# A two-helix binding face for a hemerythrin-like domain

The surface covered by this minibinder was a largely helical face of a hemerythrin-like domain-containing protein from Gammaproteobacteria. Nonpolar side chains ran through its middle, with acidic residues and loops from both ends of the chain around the edges. All structures and binding effects described here came from computational prediction, not from laboratory experiments.

Target sequence: MMEEYDWLFHEHSIQEEMLEDCNEAANLLLWDECKETFNIMITMMKTHMALEEEVIYPAYERHPDLPQDPVKALRLEHDHLVQRFSDLYQILKKRNSEHLVSAIKLAILDLNHHHDKEEDFFPPMAGHLLLP

Starting binder, 70 residues: SRRAMVEAKQVLLENLKKEVKKAETPEEESKIIYAFFKIAQIITKNPDRDFTAEEVEKMFLEKVKKLLSQ

In silico complex, binder last:
Amino acid sequence: MMEEYDWLFHEHSIQEEMLEDCNEAANLLLWDECKETFNIMITMMKTHMALEEEVIYPAYERHPDLPQDPVKALRLEHDHLVQRFSDLYQILKKRNSEHLVSAIKLAILDLNHHHDKEEDFFPPMAGHLLLP
Amino acid sequence: SRRAMVEAKQVLLENLKKEVKKAETPEEESKIIYAFFKIAQIITKNPDRDFTAEEVEKMFLEKVKKLLSQ
């Protein structure tokens, strides 16, 4: 396994753990903790997406010989996730525990699916182009 | 801390964006991106350490300089 992608896997794991922590905090009605954890997670996720969309994906896309559909799909999933998490924050602001817990469970599934795609994509495809 | 780690990675990303704009070849771009991953790995593996913006910039730019000289 390429050590350069260890941070990707760790970052994905941390994001998923923080969503679980948000879910637990919402169940326990610990709203300050839930909000702080959510805000840190979303900042991490958006920073990660900015790296991909502004640097990594363009570097890959400059090689028209390579399949472009995987990167196009990942970009669309980013838009979907941003909307999903915006909706979660609105629910969090209302402090509706049952609604938030249900919505977080769905968001975890979306996030897991997206991360699985990235973990399949980056080492074999982007690695040939972006790492010495 | 988690917050400090996230902030350090934001600083690292801003420095990456500045440096990749300077790349003249795909090989230079790849080396700059590789430097980013190496510094990101250091930050991730040291969660107890609160890296300052100045430390992050220095580590990254020194790594870029080393890789481009190769």

Binder helix 1 lay along target M18, I40, M44, T47 and L51, while helix 2 covered target W7, V55 and the C-terminal residues. Each variant was made from the best design so far, called the incumbent, and compared with it.

## Contacts along the two helices

The first variant changed R to V at position 3 in helix 1, and its computed binding was level with the incumbent's. Valine rested against target I40 as arginine had, suggesting that this contact needed a hydrocarbon surface more than a charge. Elsewhere, binder Y34 lost touch with target L131. The mutation was not kept.

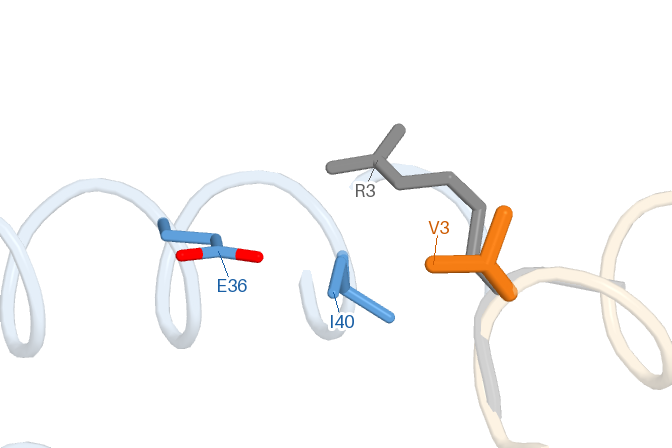
R to V at binder position 3 near target E36 and I40, with the old side chain gray, the new one orange and target residues blue. Dashes in these pictures mark polar contacts in a single prediction; some don't hold up in repeat predictions, and the text doesn't count them.

A variant combining Q to K at position 10, K to P at 17 and Q to D at 41 was predicted to associate far less readily, and could not be placed reliably on the target. Binder Q10 had touched target T47, K17 had formed a salt bridge with target E54, and Q41 had hydrogen-bonded to the backbone of target E3. Proline can disrupt a helix and aspartate may be repelled by an acidic patch, but neither effect was isolated.

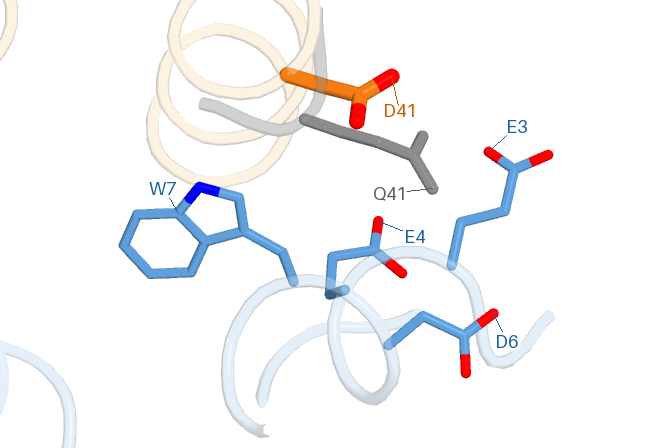
Q to D at binder position 41, with target E3, E4, D6 and W7.

Mutating R to E at position 3, Y to S at 34 and F to T at 37 compromised predicted affinity and left the binding geometry uncertain. Besides changing the neighbor of target I40, this removed the rings of binder Y34, which had covered target E4, L131 and P132, and F37, which had met target W7, I56 and L131. Small polar replacements plausibly left that surface underfilled.

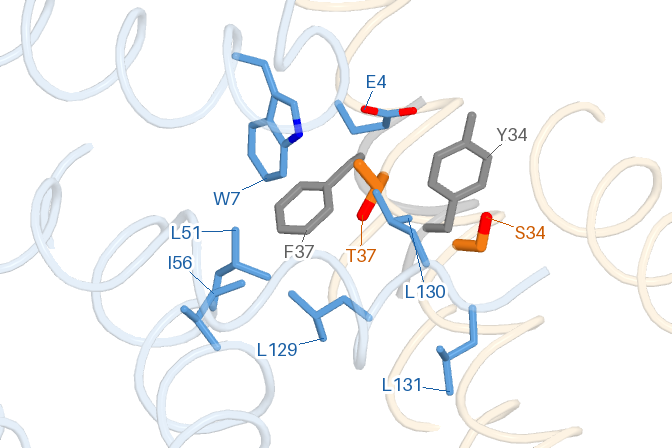
F to T at binder position 37 and Y to S at 34, with target E4, W7, I56 and L131.

The variant with K to H at position 9, I to W at 33 and Q to H at 41 was modelled as a far weaker binder, with no dependable arrangement of the complex. Binder K9 had paired with target E11, I33 had sat against target V55 and L130, and Q41 had engaged target E3. Tryptophan may have been too bulky, although either histidine could have contributed.

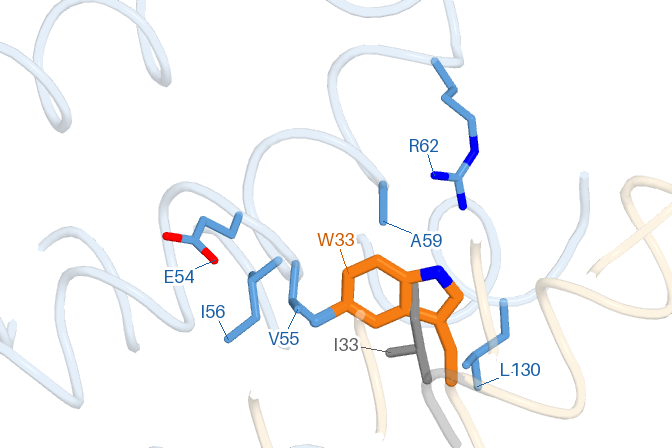
I to W at binder position 33, with target V55, A59 and L130.

For P to K at position 26, the predicted consequence was poorer binding and an ill-defined complex. This proline made no consistent contact with the target, so the contacts did not explain the loss. It stood at the start of helix 2, where its rigidity may have helped set the binder's shape.

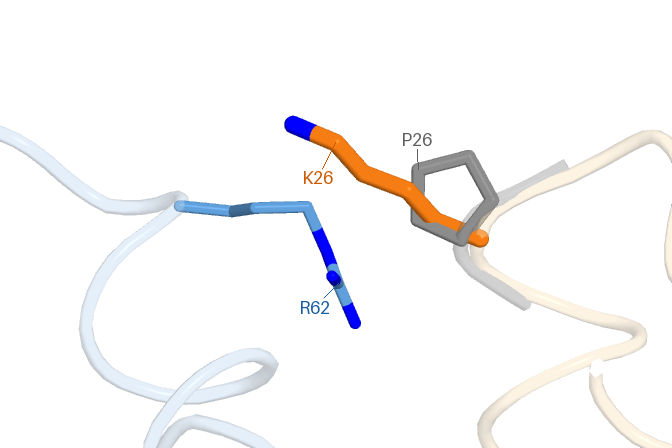
P to K at binder position 26, with target R62.

## The region around target W7 and L51

Computed against the incumbent, still the starting design, L to M at position 13 was unfavorable for binding and gave no trustworthy placement. Leucine had nestled among target T47, A50 and L51. Since methionine is also nonpolar, the result suggested that leucine's branched, less flexible shape mattered here.

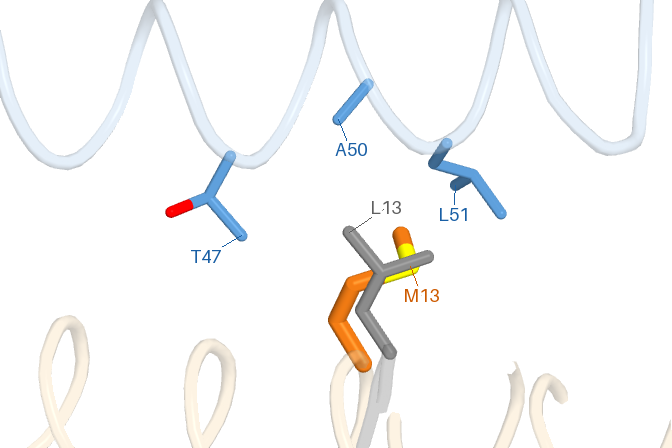
L to M at binder position 13, with target T47, A50 and L51.

With F to Y at position 36 in helix 2, the binder was predicted to associate more readily. Tyrosine kept phenylalanine's contacts with target W7 and L51, while binder R2 gained target I14, Q10 gained T43 and F37 gained E4. The added hydroxyl had no evident partner, so it may have acted by adjusting how the binder sat. This variant became the incumbent.

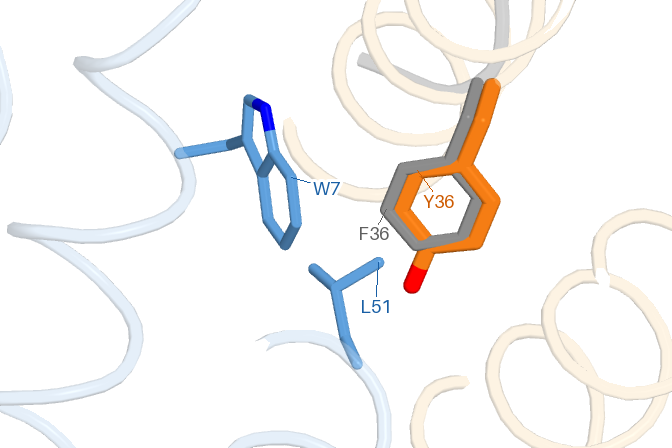
F to Y at binder position 36, with target W7 and L51.

Mutating Y to N at position 36 boosted predicted affinity, and asparagine was carried forward. Unlike the ring, it made no lasting contact with the target. Binder K9 now reached target W7 and binder F37 reached L51, although K9 lay less closely against target E11, and binder Y34 and F37 lost a hydrogen bond and a contact, respectively, with target E4. A small polar residue may have let its neighbors settle onto the surface the ring had covered.

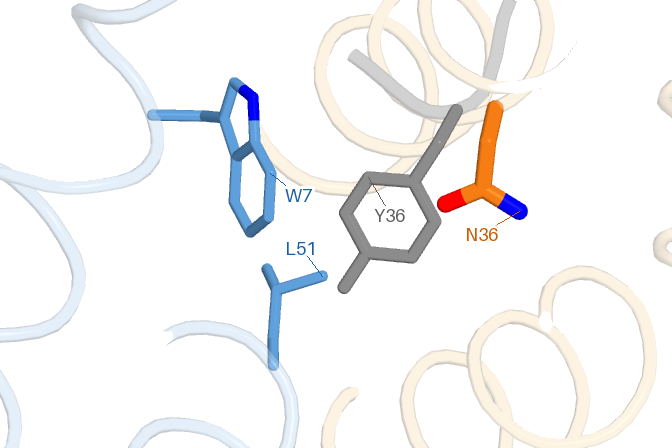
Y to N at binder position 36, with target W7 and L51.

The variant carrying R to K at position 3, K to L at 9 and Y to L at 34 was a stronger binder in the predictions and became the incumbent. Binder K3 kept target I40 but lacked the salt bridge arginine had by then formed with target E36. Binder L9 exchanged target W7 and the E11 salt bridge for M44, and binder L34 touched target L131 as well as E4.

Elsewhere, binder M5 gained target M44, S30 gained L130, and the backbone of T44 hydrogen-bonded to target H10, while binder Q10 and F37 shed some contacts. Better nonpolar coverage may have outweighed the lost ion pairs, but the credit belonged to the mutations as a group.

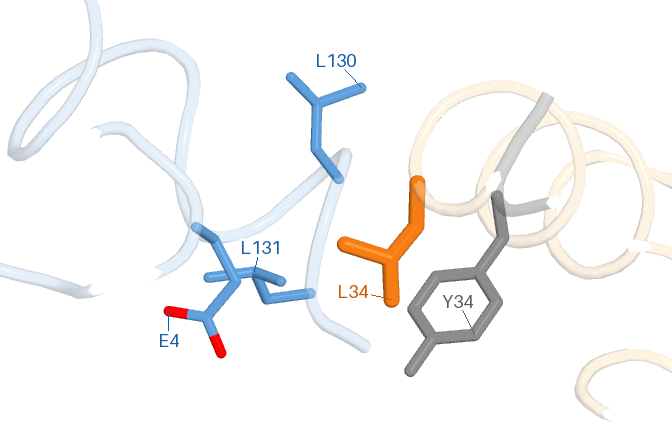
Y to L at binder position 34, with target E4, L130 and L131.

For N to M at position 36, modelled binding worsened greatly. Asparagine had only grazed target L51, and methionine did little more than brush W7 and V55. Binder A40 and Q41 gained contacts, but binder L13 lost target T47, S30 lost P132 and L34 lost L131. Together with the earlier variants, this suggested that position 36 benefited from polarity, and that nonpolar bulk there could unsettle contacts on both helices.

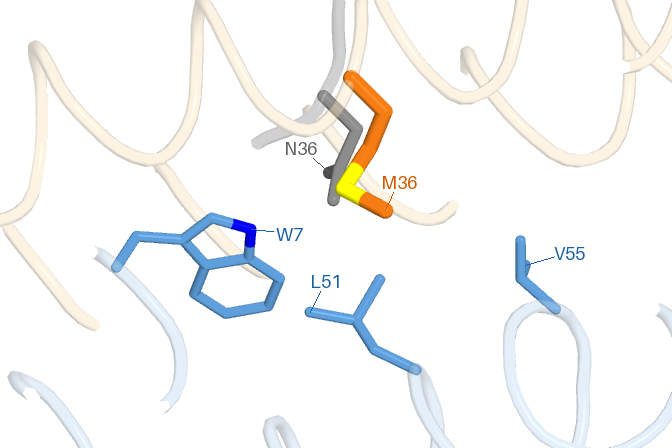
N to M at binder position 36, with target W7, L51 and V55.

## The N-terminal end of helix 1

Computed against the incumbent, K to R at position 3 was neutral for binding, and lysine stayed. Arginine kept target I40 and restored the salt bridge with E36, which apparently added little, as is common for exposed ion pairs. The earlier three-mutation gain therefore probably came from one or both leucines.

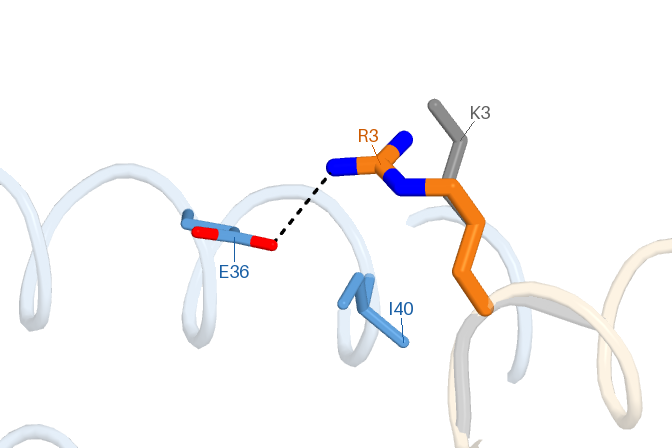
K to R at binder position 3, with target E36 and I40.

The variant with R to M at position 2, V to T at 6 and S to P at 30 was expected to associate much less readily. Binder M2 kept target M18 but lost the salt bridge to D21, and binder T6 placed a hydroxyl where valine had met target T43 and M44. Binder P30 kept target L130 but lost P132 and the hydrogen bond to the L129 backbone. Any of these could have been costly, and new contacts from binder F37 and A40 did not compensate.

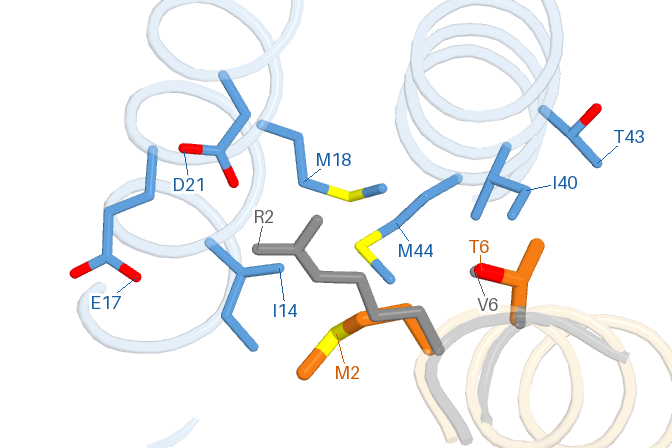
R to M at binder position 2 and V to T at 6, with target M18, D21, T43 and M44.

Mutating R to K at position 2, L to F at 9 and L to Y at 16 severely compromised predicted affinity. Binder K2 touched target I14 and M18 but no longer paired with D21. Binder F9 faced target W7 and E11 instead of M44, while Y16 stayed on target V55. Despite some gains elsewhere, binder K3, M5 and L13 lost target I40, M44 and T47, respectively. The larger rings may have shifted helix 1, though the lost salt bridge was also a candidate.

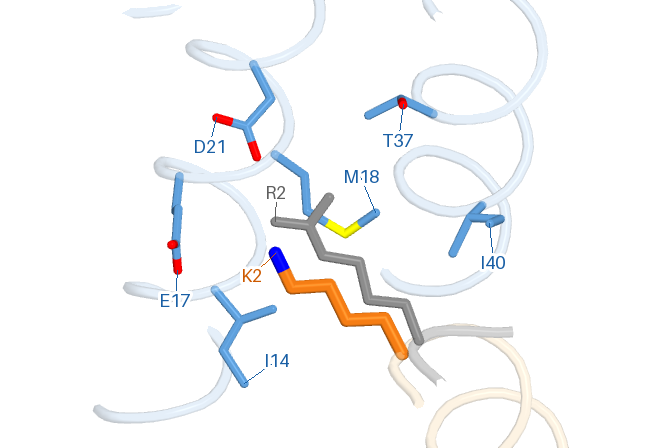
R to K at binder position 2, with target I14, M18 and D21.

## Around target L130 and V55

The variant with S to A at position 30 was no different from the incumbent in predicted binding, and was not adopted. Alanine kept target L130 while giving up P132 and the hydrogen bond to the L129 backbone. Both thus seemed dispensable, and their loss alone was unlikely to explain the result for the variant containing P30.

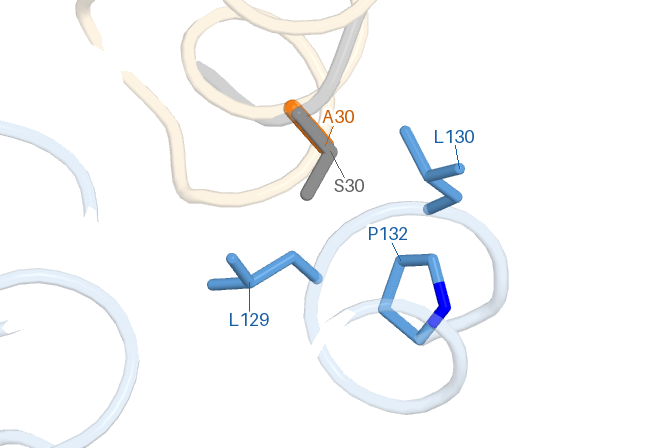
S to A at binder position 30, with target L129, L130 and P132.

For I to T at position 33, predicted binding worsened. Isoleucine had pressed against target V55, whereas the shorter, polar threonine scarcely reached it, and binder S30 also lost target P132. The site appeared to need enough hydrocarbon to span the gap.

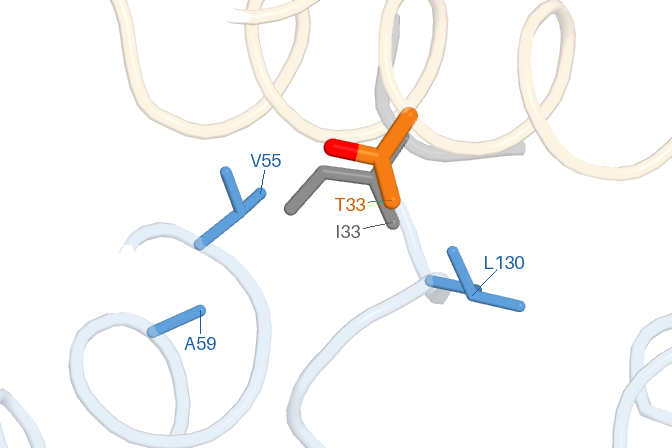
I to T at binder position 33, with target V55, A59 and L130.

Computed against the incumbent, L to Q at position 13, E to L at 27 and I to Q at 33 were together strongly unfavorable, and no credible binding mode emerged. Binder E27 had made no regular target contact, but L13 had covered target T47 and L51, and I33 had covered V55. Polar amides probably suited those surfaces poorly, although the mutations were not separated.

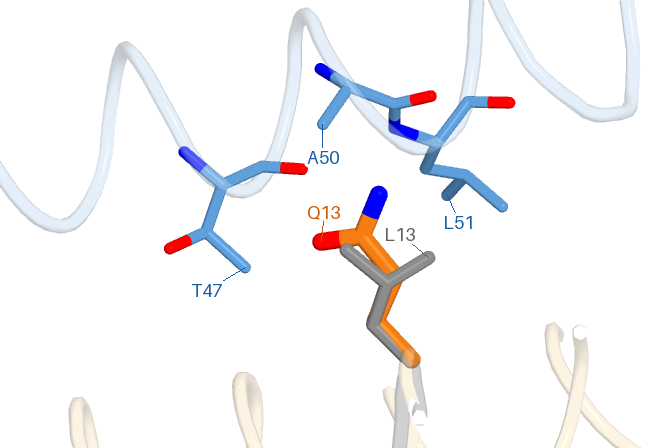
L to Q at binder position 13, laid onto the earlier design's pose, with target T47, A50 and L51.

## What the target wants from a binder

The best design overall carried R to K at position 3, K to L at 9, Y to L at 34 and F to N at 36. It was predicted to bind far better than the starting design, through a confidently modelled interface.

Final sequence: SRKAMVEALQVLLENLKKEVKKAETPEEESKIILANFKIAQIITKNPDRDFTAEEVEKMFLEKVKKLLSQ

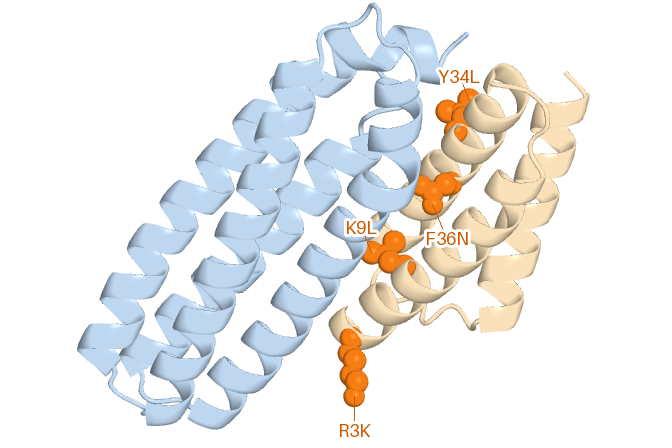
The final complex, with the target pale blue, the binder pale orange and the side chains that differ from the start as orange spheres.

The predictions favored a closely fitted nonpolar center. On helix 1, binder M5, V6 and L9 gathered around target M44, L13 covered T47 and L51, and L16 met V55. On helix 2, binder I33 also met target V55, L34 reached L131, and F37 covered W7 and I56. Single mutations supported leucine at 13 and isoleucine at 33, whereas evidence for the others came from contacts or combined mutations.

At the rim, the favored design paired binder R2, K17 and E29 with target D21, E54 and R62, though none of these salt bridges was tested alone. Binder position 3 tolerated valine, lysine or arginine, and position 30 serine or alanine. Away from direct contact, the predictions preferred proline to lysine at 26 and favored small, polar asparagine at 36.

They argued against methionine at binder positions 13 and 36 and threonine at 33. Less conclusively, they disfavored large rings at 9, 16 and 33, small polar residues at 34 and 37, and new prolines within the helices.